The target was an endodeoxyribonuclease, an enzyme that cuts within a DNA strand. Its site was a helical surface where arginines and lysines flanked a small hydrophobic patch, and the binder was a 116-residue nanobody.

Target sequence: MILELKIETQLVNWNEIAKMCWSSDKNKYGRTKKRQQLFIKHEIRNQIDVENYFGANNTTVYYEWHTSTHLDLGNMTAGEKFLADSINELELWDDDRYIQEIKHKRVVDKENYVIVRIKGAKKK

Starting nanobody: QLQLVESGGGLVQAGGSLRLSCTASGSTGEMGWFRQGPGKEREFVAVIFKEDEKTYYVDSVKGRFTISRDNAKNTLYLQMNSLKSEDTAVYYCAAVDENHNDYAYWGKGTRVTVSS

Modelled complex:
Amino acid sequence: MILELKIETQLVNWNEIAKMCWSSDKNKYGRTKKRQQLFIKHEIRNQIDVENYFGANNTTVYYEWHTSTHLDLGNMTAGEKFLADSINELELWDDDRYIQEIKHKRVVDKENYVIVRIKGAKKK
Amino acid sequence: QLQLVESGGGLVQAGGSLRLSCTASGSTGEMGWFRQGPGKEREFVAVIFKEDEKTYYVDSVKGRFTISRDNAKNTLYLQMNSLKSEDTAVYYCAAVDENHNDYAYWGKGTRVTVSS
């Protein structure tokens, strides 16, 4: 099974996370993460059904980052953590330790979004 | 058994304004507005967070819609100005279940129709 998800929620980059780590507001990272994952989970729920469950099967996860900016791929991959944790919380798999391979791709586009593709055997 | 009741929907001409209200039957987590246009999935519109009153809007409504909250009345508002035909939708109020950090409580919606 290949599950394809489009996430249009604006995700933080590594430069923004670094600024949060030096902020006088010590809860800023945790608050930002909770708020972004709330929207990520909403968008994923609109794109899945009961058949989209991988269990403890091995997976490969593809992240295709669409950007209208010159932000480099390494900087954009900060959002992977929020995406993976949201997938865990939605219980699309039993644990992220069964991810065998992660791939990232940068795509120039007019809009900013990420396509997440999860490849693996589904479990019933 | 939290209940969310939307009101304020109706028929309005393009360029016009409407104000939506949502009253919660009890204490809630974070609240926001969503909408579902004809033949489309329900999409996020706006949220205002209690702790810092930070607001977020979908790009298509920025500068035209304003979200606000009256905590004493457990009421969420959406002021919609400069309405366009693409704003035609059923508008839903939603509240977060803080235990799961997820929008779990939904109203029945209020219909907004924008005529040209």

Residues are numbered sequentially along each chain, without an antibody scheme. At the start, the binder's F44 and V47 lay against target F39, its V96 and Y103 against target L38, and its F34 and W106 against target H42. Acidic binder residues paired with target R31, R35 and R45. All structures, and all verdicts on whether binding rose, fell or held, were computed rather than measured.

## Mutant 1: K54->R

Binder K54, which only grazed target R35, became arginine. In predicted binding, the K54->R mutant was severely impaired. It could not be placed reliably on the target, so no contacts explained why a swap that preserved charge cost so much. The starting design remained the current lead.

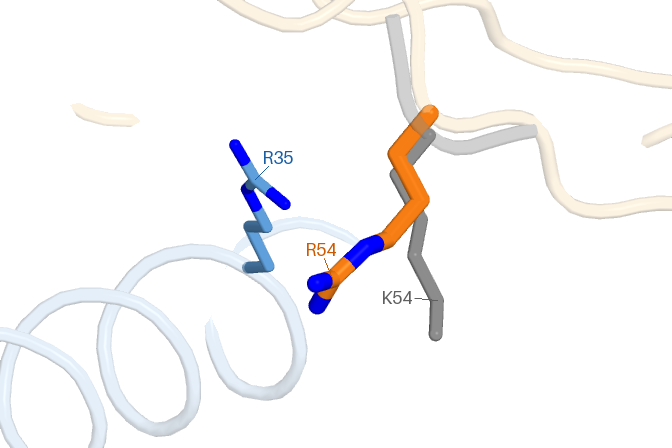
K54->R near target R35, overlaid on the earlier pose, with the old side chain gray, the new one orange and target residues blue. In every panel, a dashed line is a polar contact in that particular model; a bond that most other predictions lack is treated as absent in the text.

## Mutant 2: Y103->F

Binder Y103 rested against target L38. With Y103->F, the nanobody was predicted to grip the target better, and this mutant became the current lead. F103 kept the L38 contact, while binder F49 gained one with target F39 and binder D52 lost its salt bridge to target R31. Removing the hydroxyl probably suited the ring's hydrophobic surroundings.

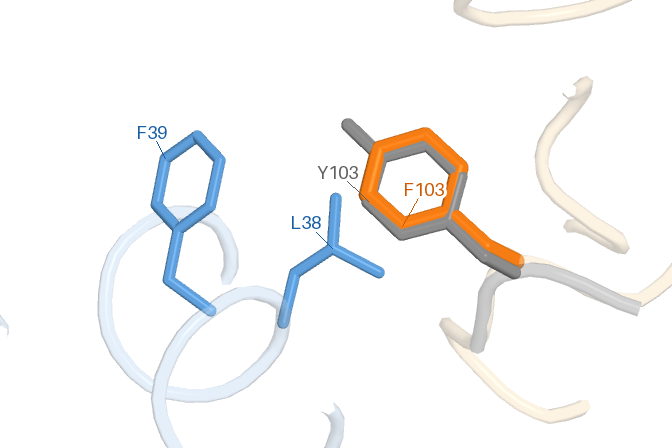
Y103->F beside target L38 and F39.

## Mutant 3: E51->D

Binder E51 formed a salt bridge with target R31. The shortening substitution E51->D made no appreciable difference to computed binding and was not kept. D51 paired with target R35 instead, suggesting that either arginine could serve an acid here.

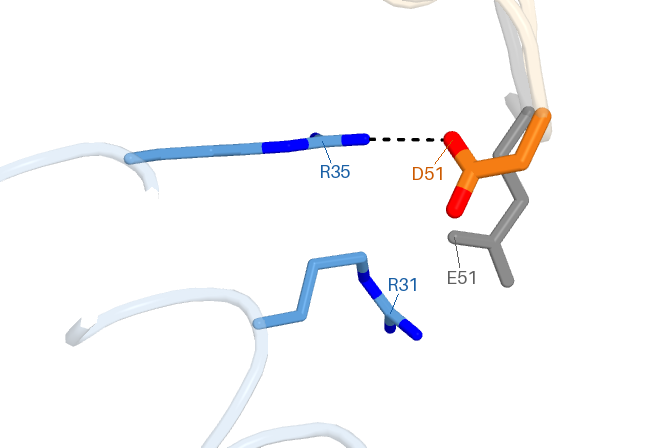
E51->D with target R31 and R35.

## Mutant 4: N101->V

Binder N101 lay against target K34 and hydrogen-bonded to its backbone, while its own backbone bonded to target K41. Owing to N101->V, the modelled complex weakened greatly, and no dependable pose emerged. Valine's side chain cannot hydrogen-bond, and its branching may also have strained the loop.

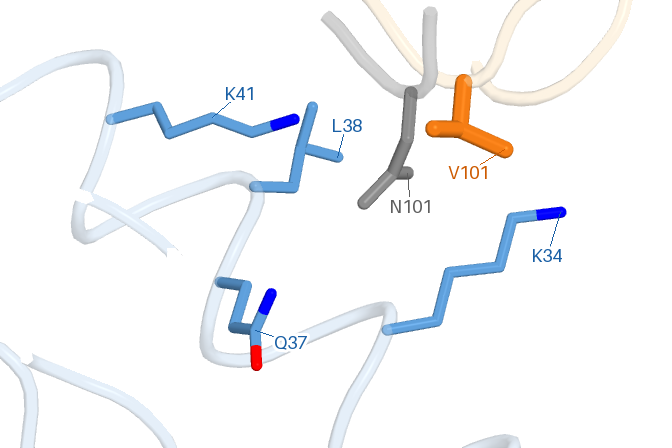
N101->V overlaid on the earlier pose, among target K34, Q37, L38 and K41.

## Mutant 5: E51->L

Binder E51, the partner of target R31, was this time replaced by an uncharged residue. Under E51->L, predicted affinity went down. The nanobody docked differently, with L51 against target I99. Since aspartate had been tolerated, negative charge here probably helped hold the original orientation.

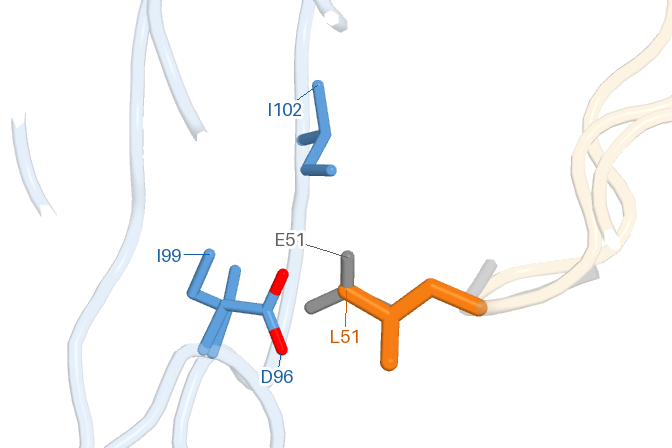
E51->L with the binders superimposed, near target D96, I99 and I102.

## Mutant 6: K54->R

Binder K54, still barely reaching target R35, again became arginine, now in the lead carrying F103. Binding-wise, this mutant was predicted to be impaired. The pose shifted, and R54 formed a salt bridge with target E80 and touched target I102. Arginine may have fitted poorly beside R35 in both backgrounds, and a new salt bridge did not guarantee a better complex.

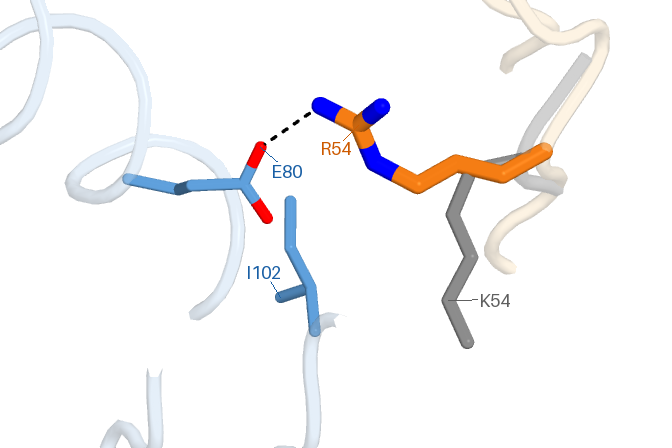
K54->R with the binders superimposed, near target E80 and I102.

## Mutant 7: D102->E

Binder D102 made a salt bridge with target R45. With D102->E, the modelled grip improved, and the substitution joined F103 in the current lead. E102 retained the bridge and also leaned on target K41, while binder F49 gained contact with target L38. The extra methylene likely supplied reach and packing surface without sacrificing charge.

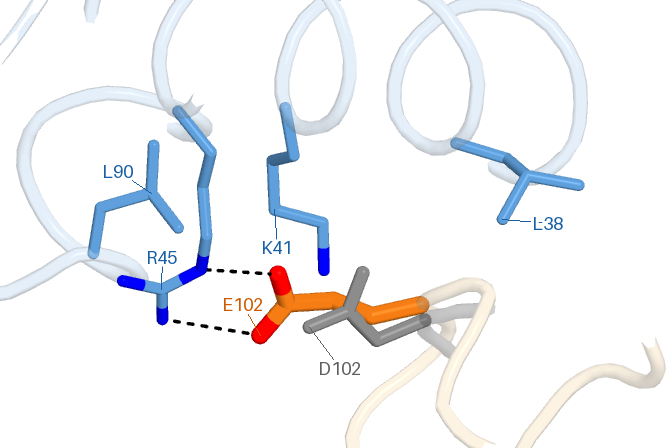
D102->E among target L38, K41, R45 and L90.

## Mutant 8: D52->Y

In the current lead, binder D52 was paired with target R35. By prediction, D52->Y made the nanobody bind far worse. No trustworthy pose was available to inspect, but trading a small acid for a bulky neutral ring plausibly removed an attraction and crowded the site.

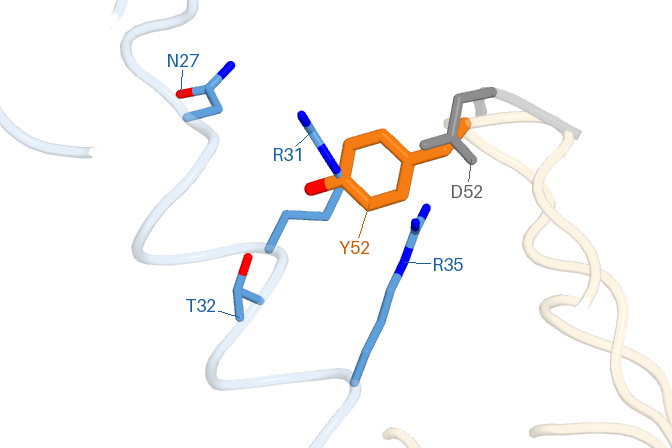
D52->Y overlaid on the earlier pose, near target N27, R31, T32 and R35.

## Mutant 9: F49->L

The ring of binder F49 spanned target R35, L38 and F39. Owing to F49->L, the computed complex weakened sharply. L49 touched target R31 instead, binder V47 left target F39, and binder E51 and D52 lost their salt bridges. New contacts from binder E30 to target K34 and binder Y56 to target R35 did not compensate. The broad ring seemed to position its neighbours in a way leucine could not.

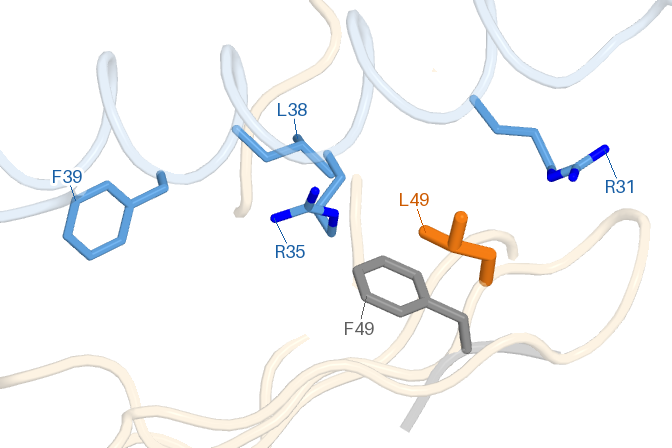
F49->L with target R31, R35, L38 and F39.

## Mutant 10: F49->Y + V96->Y

Binder F49 covered target R35, L38 and F39, and binder V96 also met L38. Under F49->Y + V96->Y, expected affinity fell steeply. The nanobody adopted another pose, with Y96 against target K81 and Y49 just brushing target W14, T77 and K81. Added bulk and polarity around L38 may have displaced it, though neither substitution could be blamed alone.

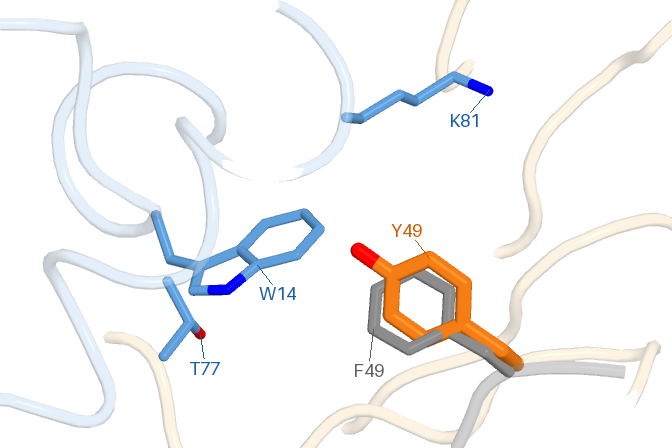
F49->Y with the binders superimposed, near target W14, T77 and K81.

## Mutant 11: E102->T

Binder E102 lay along target K41 and bridged to target R45. Predicted binding of the E102->T mutant was badly impaired, and its placement was uncertain. Both aspartate and glutamate had paired with R45, so the missing charge was the likeliest cause.

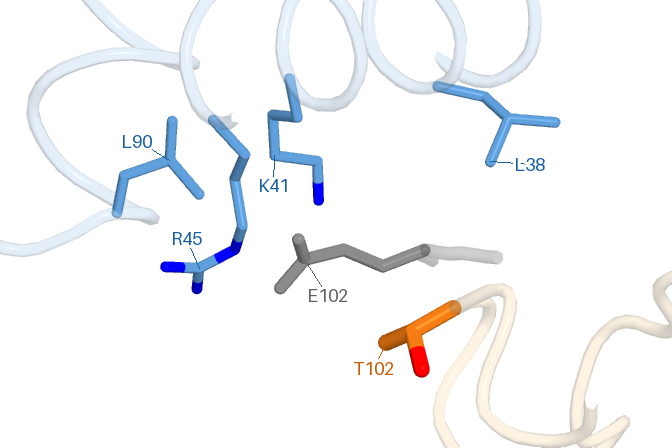
E102->T overlaid on the earlier pose, among target L38, K41, R45 and L90.

## Mutant 12: N101->Q

Binder N101 hydrogen-bonded to the backbone of target K34 and, through its own backbone, to target K41. With N101->Q, the nanobody was predicted to grip less well. Q101 still touched K34 and kept the K41 bond, and binder R42 gained a backbone hydrogen bond to target H42, but the bond to K34 was gone. Together with the valine result, this suggested a need for an amide of asparagine's length.

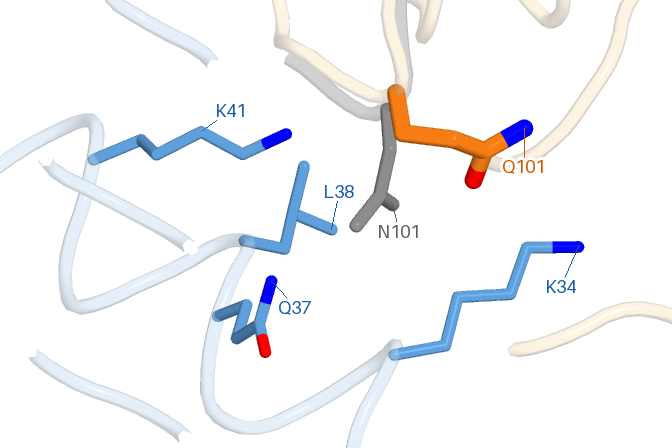
N101->Q among target K34, Q37, L38 and K41.

## Mutant 13: K54->E + H100->T

Binder K54 skimmed target R35, and the backbone of binder H100 bonded to target K41. K54->E + H100->T made the nanobody bind better in the model, and both entered the current lead. E54 formed a salt bridge with R35, while T100 preserved the backbone bond. Binder Y56 gained contact with target F39 as binder F49 lost it, and binder N101 reached target L38. Charge reversal was a plausible explanation, consistent with the arginine mutants, but neither substitution was tested alone.

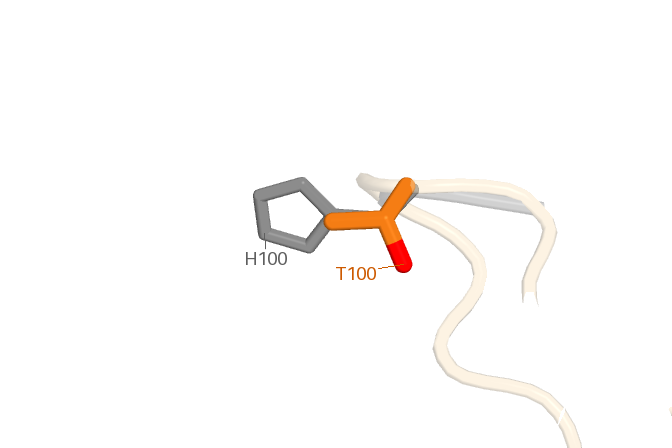
H100->T, with no target residue near enough to be drawn.

## Mutant 14: Y56->A + V96->Y

Binder Y56 sat against target F39, and binder V96 against target L38. Owing to Y56->A + V96->Y, the predicted complex became much weaker, with no reliable pose. Lost packing at F39 or crowding at L38 could have been responsible. Both mutants containing V96->Y fared very poorly, which cast suspicion on it without isolating its effect.

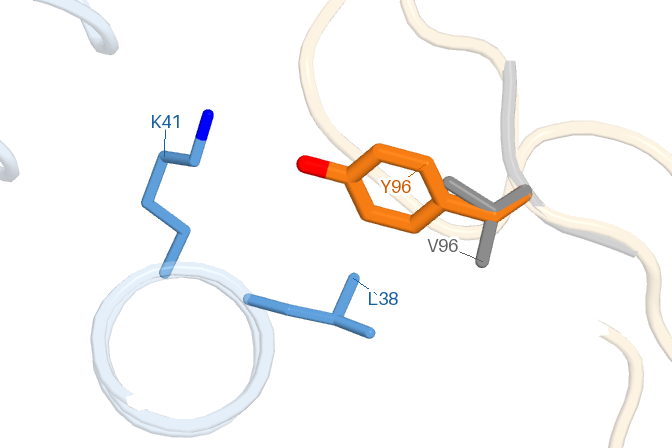
V96->Y overlaid on the earlier pose, beside target L38 and K41.

## Mutant 15: N99->R

Binder N99 had no persistent contact with the target. Under N99->R, computed affinity held roughly steady, and the current lead was retained. R99 found no lasting partner either, which probably explained why added positive charge was tolerated here.

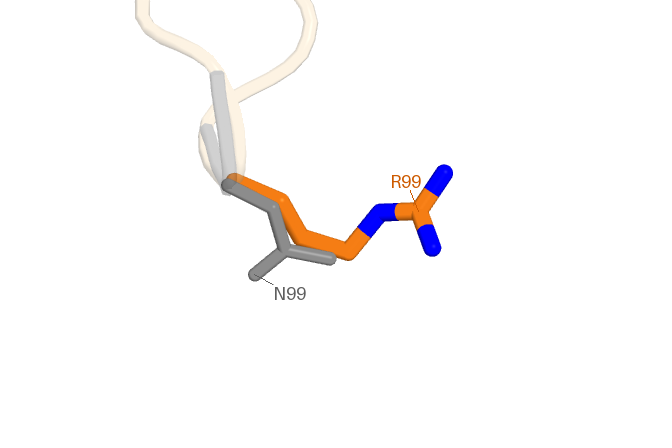
N99->R, with no target residue near enough to be drawn.

## Mutant 16: V47->W

Binder V47 nestled against target F39. In modelled binding, the V47->W mutant was impaired. W47 still touched F39, so the contacts did not explain the decline, although tryptophan may have been too large for the space.

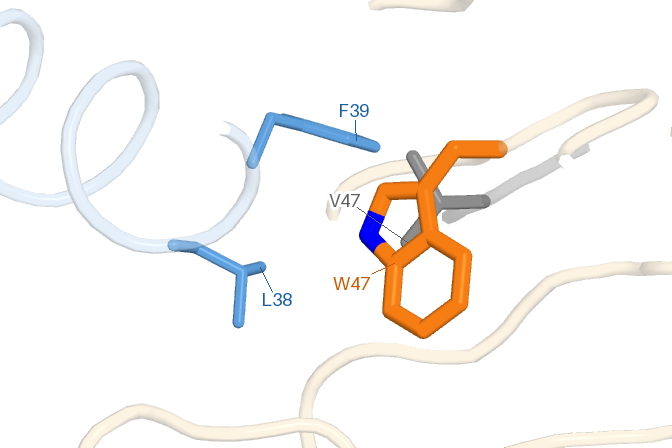
V47->W beside target L38 and F39.

## The overall best design

The best design was mutant 13, carrying K54->E + H100->T + D102->E + Y103->F relative to the start. It was predicted to bind far better than the starting nanobody, and its interface was modelled with confidence.

Final nanobody: QLQLVESGGGLVQAGGSLRLSCTASGSTGEMGWFRQGPGKEREFVAVIFKEDEETYYVDSVKGRFTISRDNAKNTLYLQMNSLKSEDTAVYYCAAVDENTNEFAYWGKGTRVTVSS

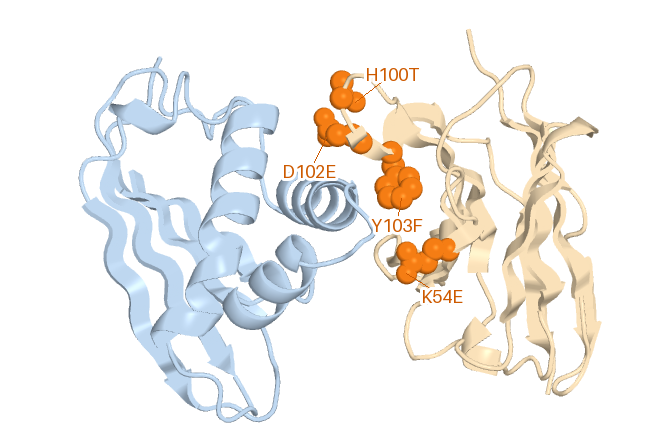
The final complex, with the target pale blue, the binder pale orange and side chains that differ from the start as orange spheres.

## What the target wanted

The predictions favored a closely fitted hydrophobic centre over target L38, F39 and H42, supplied by binder F34, F44, V47, F49, Y56, V96, F103 and W106. Phenylalanine was preferred to leucine at binder position 49 and to tyrosine at 103. Compact valine was preferred at 47 and, less certainly, at 96.

Around that centre, they favored acids facing the target's arginines: binder E51, D52 and E54 toward target R31 and R35, and binder E102 toward target R45. Either acid served at 51, whereas glutamate did better at 102. Asparagine at binder position 101 held the backbone of target K34, while position 100 bonded to target K41 through its backbone with either side chain tried.

The changes to avoid, by these predictions, were removing the acids at binder positions 51, 52 or 102, placing arginine at 54, replacing N101 or F49, and forcing large rings into the places held by valine.